# Tuning an antibody Fv against BtrV

The target was BtrV, a putative bacterial anti-sigma factor antagonist: MTEGLKLTVDRRSGLAVLYTDGYINNQGGEEIARAAYELIDQGYTRLLLNLHGTKIINSIGISILIEIIERMLQIDGRLGFCALTPTIEKTFHIMGLAQYAGIFPDETAAIAALAPGP

The starting Fv was: VH: EVQLVQSGAEVKKPGESLKISCKGSGYSFTLFSIGWVRQMPGKGLEWMGIISPSDSETRYSPSFQGQVTISADKSITTAYLQWSSLKASDTAMYYCARILNLPIPIPDGLWGQGTLVTVSS VL: DIVMTQTPLSSPVTLGQPASISCRSSQSILEVFDFKLLSWLQQRPGQPPRLLIYEISERFSGVPDRFSGSGAGTDFTLKISRVEAEDVGVYYCMQASQAPVTFGGGTKVEIK

Predicted structure:
């Protein structure tokens, strides 16, 4: 029995927030990617992944997140992460993801940094 | 669709040069590495080395260091495996694979179809 | 280099019966950056390798649930609960815990 990832999307002016709840493995990563690419197709260039409900991410899950990061870079968009467990945050830093995506302590900080404008 | 497409089969003589290719499409080429794997006729798989297309950094398995050149051209999303002087012992199937993250070379399930290289007099 | 030793070399199996493939490493396969760097590949006749199981026990997308992986330390196992005709091929274990990446010698699964 496989527990699937739950994904909730909050669309805001110029920014979309994706809330994950569950394991970011191959299947979970594919669900996140599908939602992110749909948002990109809808014109969003600012995305925030809030991992508040995610305790574990595996190697294929990370590979898929990297694909999303690159897609955002190709459209001159911005991608951020927040609500990471200490383990996941350490992993993201070791793998160099902070060079390509924002890693924020909480959602408020992430939104302030990612939102369009002043 | 996300894929790695390799160049076609090659029949060569000892001493000739050769450059085979692996083109990535449908994904962001520069955020992943490409690894090369050799399979000699009737034998198992052998890791040859890896390249990061973003900065062209390469790492070779010790037994292949100095034997082949791995390169990439990120403008056409293509990685290469190259010999300056082929030997009969280079006869093998060569596969490319997409690799997660440079610090640890983890194949993520995307493989090319293979390029058969035959070297004979 | 970490040497990966597979047994058996050949596994003829009656359709619908289980198969079990063993892989032993010369050194413990340790987590690297919280990843368990042991995978299983399937190579059907005339085809490229295909990722089957990653991180010891995780099935890759599209892999049937009759395939399962297990193990720790130096001892790892791939099981096929009921072998089907499409499962014919060679299975390789692969480690990436320590450079260079190394493969087991392969186990040929065939229908008898």
């Amino acid at each position: 029995m496989t527990e699937g990832l739950k994904l909730t999307v909050d669309r805001r002016s110029g920014l979309a927030v994706l809330y994950t709840d569950g394991y970011i493995n191959n299947q979970g990563g594919e669900e996140i990617a599908r939602a992110a690419y749909e948002l990109i197709d809808q014109g969003y260039t600012r995305l925030l992944l809030n991992l508040h409900g995610t305790k574990i991410i595996n190697s294929i899950g990370i590979s898929i997140l990297i694909e999303i990061i690159e897609r955002m870079l190709q459209i001159d968009g911005r991608l951020g992460f927040c609500a990471l467990t200490p383990t996941i945050e350490k992993t993201f830093h070791i793998m160099g993801l902070a060079q390509y995506a924002g890693i924020f302590p909480d959602e408020t900080a992430a939104i302030a940094a990612l939102a369009p404008g002043p | 669709e996300v894929q790695l497409v390799q160049s076609g089969a090659e029949v060569k003589k000892p001493g000739e040069s050769l450059k085979i290719s692996c083109k990535g499409s449908g994904y962001s080429f520069t955020l992943f590495s490409i690894g090369w794997v050799r399979q000699m006729p009737g034998k198992g798989l052998e890791w040859m080395g890896i390249i990061s297309p973003s900065d062209s950094e390469t790492r070779y398995s010790p037994s292949f260091q100095g034997q082949v050149t791995i390169s990439a051209d990120k403008s056409i999303t293509t990685a290469y495996l190259q010999w300056s002087s082929l030997k009969a012992s280079d006869t093998a199937m060569y596969y490319c694979a997409r690799i997660l993250n440079l610090p640890i070379p983890i194949p993520d399930g995307l493989w090319g179809q293979g390029t058969l290289v035959t070297v004979s007099s | 280099d970490i040497v990966m030793t597979q047994t058996p070399l050949s596994s003829p199996v009656t359709l619908g019966q289980p198969a079990s493939i063993s892989c032993r490493s010369s050194q413990s396969i340790l987590e690297v950056f919280d990843f368990k760097l042991l995978s299983w590949l399937q190579q059907r006749p005339g085809q490229p390798p295909r990722l089957l199981i990653y991180e010891i026990s995780e099935r890759f997308s599209g892999v049937p649930d009759r395939f399962s992986g297990s193990g720790a330390g130096t001892d790892f196992t791939l099981k096929i609960s009921r072998v089907e005709a499409e499962d014919v091929g060679v299975y390789y274990c692969m480690q990436a815990s320590q450079a260079p990446v190394t493969f087991g010698g392969g186990t040929k699964v065939e229908i008898k």

The site was a mostly helical face of BtrV with adjoining loop residues. Antibody residues carry a VH or VL label and are numbered sequentially along each chain; unlabelled residues belong to BtrV. Every structure and binding outcome here came from prediction, with nothing measured.

Each candidate was compared with the baseline, the best design up to that point. The starting Fv had no reliably predicted binding position, so its residues had no contacts to assign.

## CDR-L2 and the surrounding loops

The first candidate combined VH S28T in CDR-H1 with VL E55V in CDR-L2, adding a methyl group at one position and replacing an acid with a hydrophobe at the other. It scored below the baseline, and its placement remained uncertain.

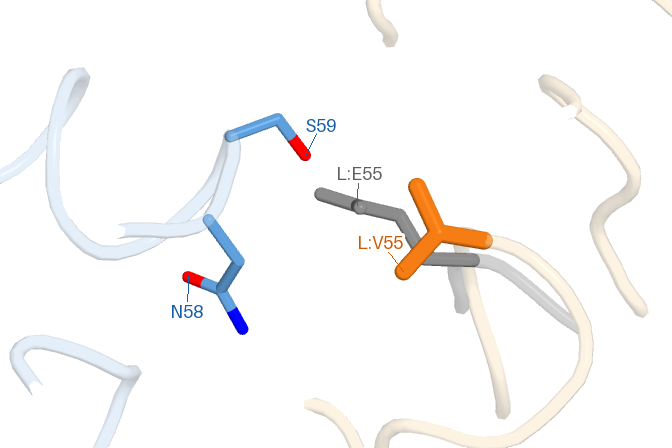
VL E55V near Asn58 and Ser59, with the old side chain gray, the new one orange and target residues blue. Throughout, dashed lines are the polar contacts of just the one model drawn; a bond that most other predictions lack is treated as absent in the text.

Next, VH F32N and VL F35L removed an aromatic ring each from CDR-H1 and CDR-L1. This was a poorer predicted binder, with no dependable contacts to explain why.

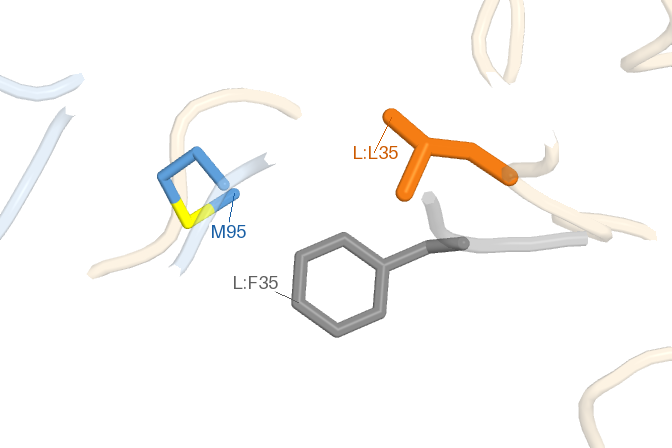
VL F35L near Met95, with the old binder laid onto the new pose.

The third candidate replaced two acids and enlarged a ring through VL D34S, E55L and F60W. Together these were expected to hurt, and the Fv again found no convincing position.

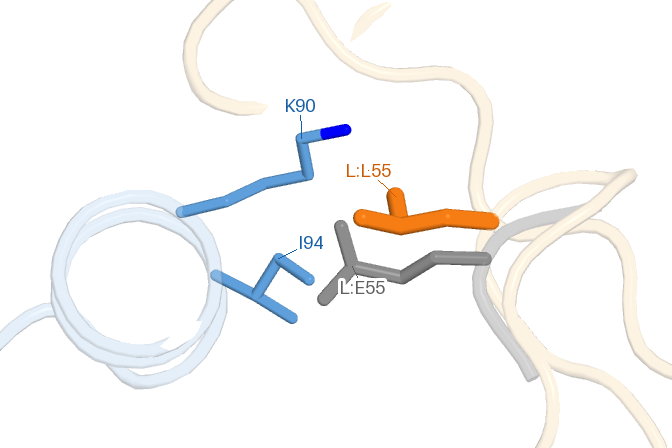
VL E55L near Lys90 and Ile94, with the old binder laid onto the new pose.

VL E55Y then exchanged the glutamate alone for a polar aromatic. The modelled interaction got weaker. That suggested a preference for glutamate over tyrosine, although the uncertain docking could not show why.

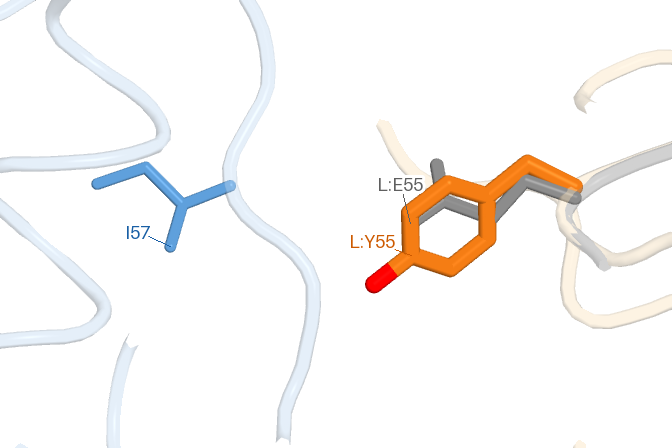
VL E55Y near Ile57, with the old binder laid onto the new pose.

VH D108L in CDR-H3 came with VL F35T and E55G, removing two charges and a ring. The trio scored below the baseline and left the binding position unresolved.

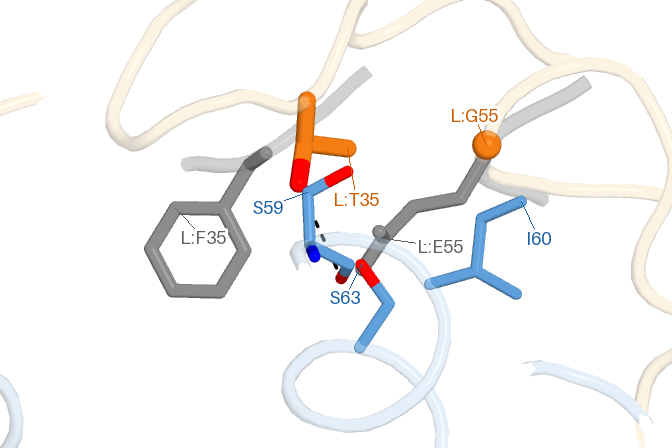
VL F35T and E55G near Ser59, Ile60 and Ser63, with the old binder laid onto the new pose.

VL E58L made the other CDR-L2 glutamate hydrophobic. It was expected to hurt, again without trustworthy contacts, so the starting Fv remained the baseline.

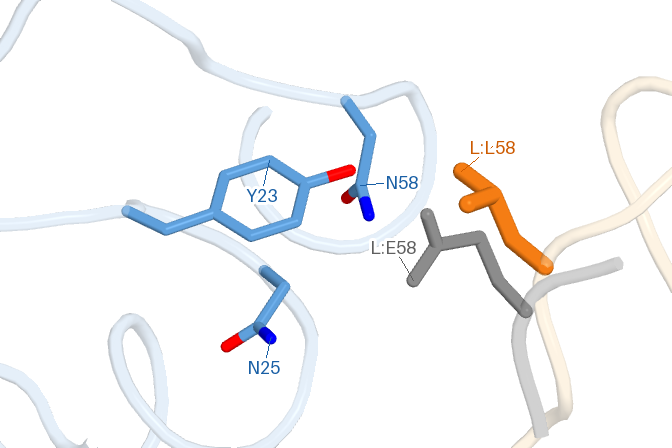
VL E58L near Tyr23, Asn25 and Asn58.

## The light-chain loops and CDR-H1

VL F33V and K36T shortened two CDR-L1 side chains, while VL A99V enlarged one in CDR-L3. This was a far better predicted binder, and all three substitutions were carried forward.

The Fv now had a well-defined position. VL Val33 rested against Ile94 and Met95, whereas VL Thr36 and VL Val99 made no consistent target contact. A compact valine plausibly fitted that hydrophobic patch better than phenylalanine, but the other substitutions could have helped by shaping the loops, so none could be credited alone.

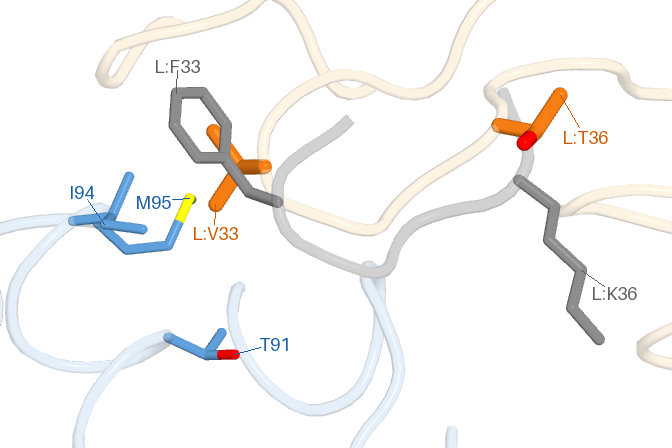
VL F33V and K36T with Thr91, Ile94 and Met95.

The next candidate carried VH G26D, VH S28N and VL F35S. In the baseline, the VH Gly26 backbone hydrogen-bonded to Arg71, VH Ser28 touched and hydrogen-bonded to Glu70, and VL Phe35 lay against Asn58, Ser59 and Ile62. The modelled interaction got much weaker, and the defined placement disappeared. Serine probably could not fill the space left by the ring, though replacing the flexible glycine might also have disturbed CDR-H1.

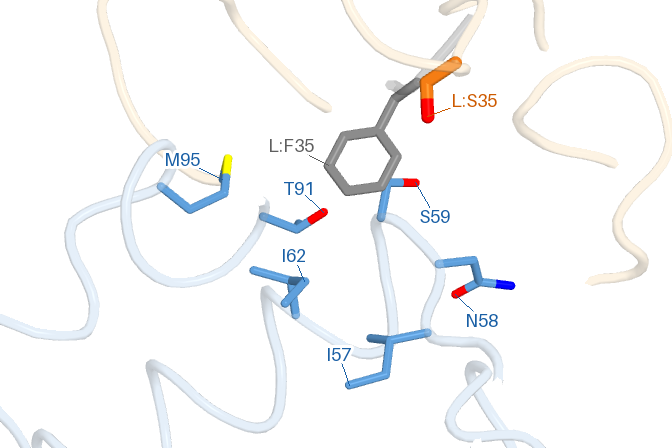
VL F35S near Asn58, Ser59, Ile62 and Met95, with the variant laid onto the earlier design's pose.

VL E58D was paired with VL P100Q. VL Glu58 had packed against Tyr23 and hydrogen-bonded to it, while VL Pro100 had no persistent target contact. The pair scored far below the baseline and could not be placed reliably. Aspartate keeps the charge but is one methylene shorter, so it may have fallen short of Tyr23. Losing the proline could equally have loosened CDR-L3.

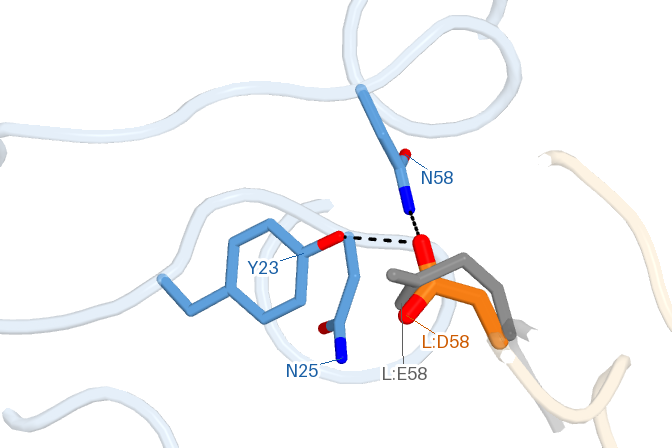
VL E58D near Tyr23, Asn25 and Asn58.

## CDR-H3 and the light chain around Ser59 and Ile60

VH I106Y put an aromatic ring where isoleucine had nestled against Ser59. The result was a far poorer predicted binder with no settled position. As the only substitution, it pointed to a spot that could not accommodate tyrosine's bulk or hydroxyl.

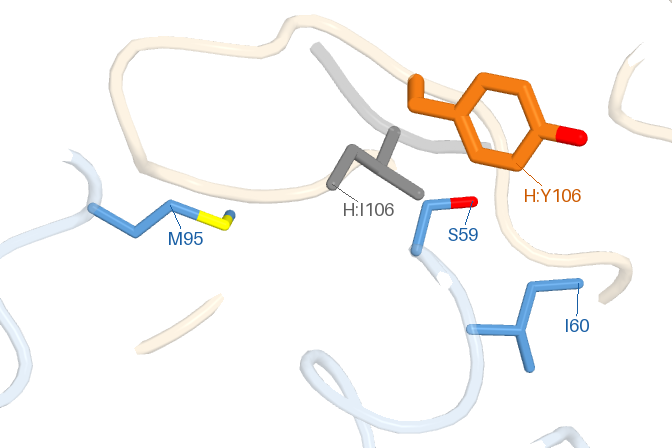
VH I106Y near Ser59, Ile60 and Met95.

VL F60Y added a hydroxyl to a ring that contacted Asn26 and Ile60. The candidate scored about level with the baseline and was not kept. Tyrosine made the same contacts, suggesting that the ring did the packing and the hydroxyl added little.

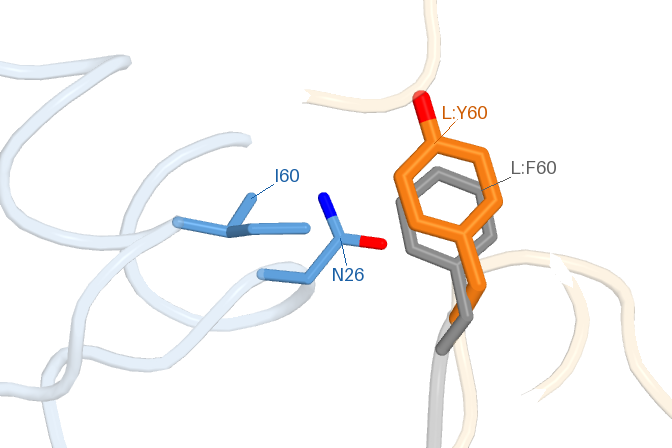
VL F60Y beside Asn26 and Ile60.

VH P107F replaced a CDR-H3 proline that only grazed Ile60. The modelled interaction got stronger, and this became the baseline.

Phenylalanine also merely brushed Ile60, so the contact changes lay elsewhere. VH Thr30 and VH Leu31 gained backbone hydrogen bonds to Glu70, and VH Leu31 reached Tyr100. The VH Ser28 hydrogen bond to Glu70 and the VL Phe60 contact with Ile60 were lost. The benefit was probably indirect, perhaps a change in CDR-H3 that reseated the Fv.

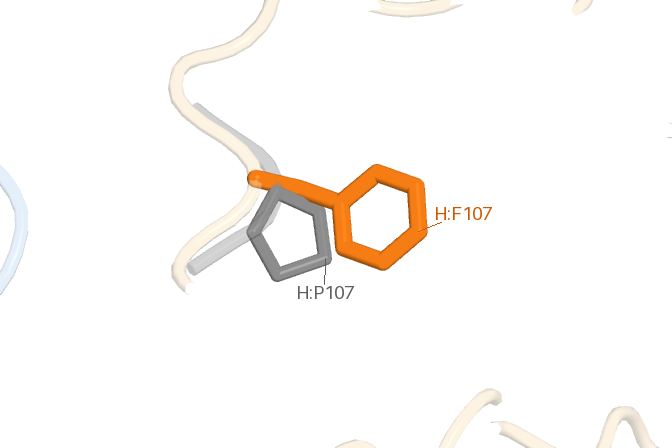
VH P107F, with no target residue close enough to be drawn.

VH I106L came with the framework substitution VL Y54S. VH Ile106 had contacted Ser59. VL Tyr54 had packed against Asn26, Asn58 and Ile60, hydrogen-bonding to Asn58 and the Asn26 backbone. The pair was expected to hurt badly, and no credible placement remained. Serine retains a hydroxyl but lacks tyrosine's reach and surface, making it a likely cause. However, tyrosine had already failed at VH position 106, so leucine's different branching could also have mattered.

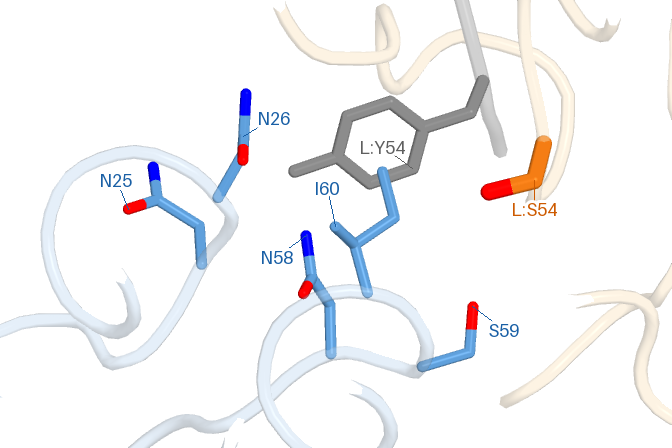
VL Y54S near Asn25, Asn26, Asn58, Ser59 and Ile60.

## The rim of the interface

VL L30V and D34G trimmed two CDR-L1 residues. VL Leu30 had no regular target contact, and VL Asp34 only skimmed Thr87 and Thr91. This candidate scored above the baseline, and both substitutions were kept.

Neither new residue engaged BtrV consistently. VH Leu102 took over from VH Pro103 against Met95, and VL Phe60 regained Ile60. Glycine may have relaxed the loop or removed a charge that lacked a good partner, although the valine's contribution was not separated.

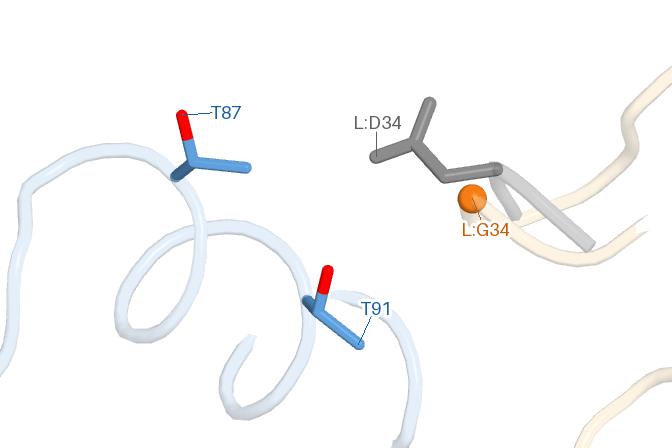
VL D34G near Thr87 and Thr91.

VH I99L and P103Y were then combined with VL G34D, which restored the aspartate. None of the three outgoing residues had held a steady contact with BtrV. The modelled interaction became much weaker.

VL Asp34 again skimmed Thr87 and Thr91, while the new VH residues made no lasting contact. VH Thr30 and VH Leu31 lost their backbone hydrogen bonds to Glu70, and VH Thr30 lost its packing there too. New packing of VH Ser28 and VH Leu31 against Glu70, and VH Ile104 against Met95, apparently did not compensate. The outcome fitted a preference for VL Gly34 without proving it.

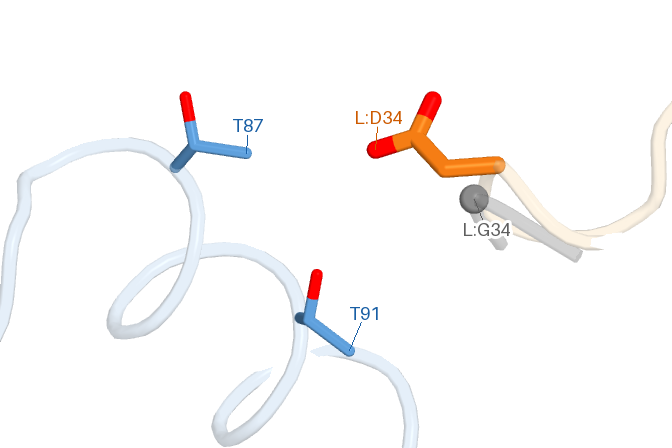
VL G34D near Thr87 and Thr91.

VH P103Y appeared again, now with VH P53L and E57D in CDR-H2. None of the original residues had a stable target contact. Predicted binding was essentially unchanged, and the baseline stayed.

The replacements also lacked steady contacts. VH Tyr27 gained packing and a hydrogen bond with Glu67, and VH Ser28 a backbone hydrogen bond to Gln74. These perhaps offset the lost packing of VH Thr30 on Glu70 and VH Leu102 on Met95. Since VH Tyr103 was tolerated here, the preceding drop more likely involved VH I99L or VL G34D.

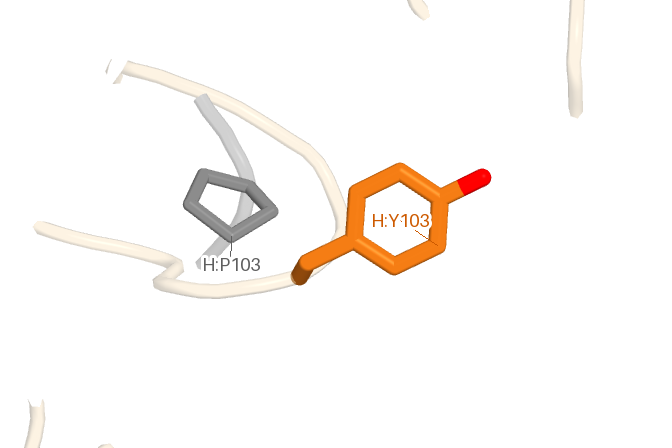
VH P103Y, with no target residue close enough to be drawn.

## What BtrV asked of a binder

The best design was the fourteenth candidate, a far better predicted binder than the start. It carried VH P107F and VL L30V, F33V, D34G, K36T and A99V: VH: EVQLVQSGAEVKKPGESLKISCKGSGYSFTLFSIGWVRQMPGKGLEWMGIISPSDSETRYSPSFQGQVTISADKSITTAYLQWSSLKASDTAMYYCARILNLPIPIFDGLWGQGTLVTVSS VL: DIVMTQTPLSSPVTLGQPASISCRSSQSIVEVVGFTLLSWLQQRPGQPPRLLIYEISERFSGVPDRFSGSGAGTDFTLKISRVEAEDVGVYYCMQASQVPVTFGGGTKVEIK

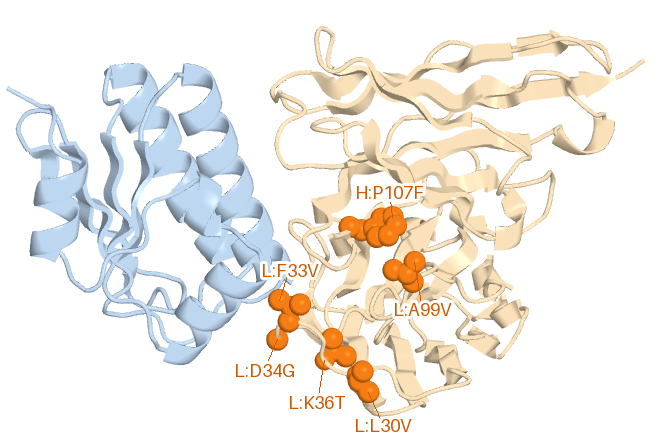
The final complex, with BtrV pale blue, the Fv pale orange and side chains that differ from the start as orange spheres.

The predictions favored hydrophobic side chains across the middle of the site. Compact VL Val33 met Ile94 and Met95, and aromatic VL Phe35 spanned Asn58, Ser59, Ile62, Thr91 and Met95. VH Leu31, VH Phe32 and VH Leu100 gathered around Ile66, with VH Leu102 on Met95 and VH Ile106 on Ser59.

Around that core, they favored polar groups with enough reach. VL Tyr54 hydrogen-bonded to Asn26 and Asn58, VL Glu55 to Ser59, VL Glu58 to Tyr23, and VL Ser61 to Asn26 and Glu30. Nearby, either phenylalanine or tyrosine served at VL position 60. On the acidic side of the site, VH Arg98 formed a salt bridge with Glu67, and the CDR-H1 backbone bonded to Glu70.

The predictions argued most directly against tyrosine at VH position 106 and, in the starting Fv, against VL E55Y and E58L. With less certainty, because the substitutions came in groups, they also disfavored stripping the rings from VL Phe35 or VL Tyr54, shortening VL Glu58, and returning an acid to VL position 34.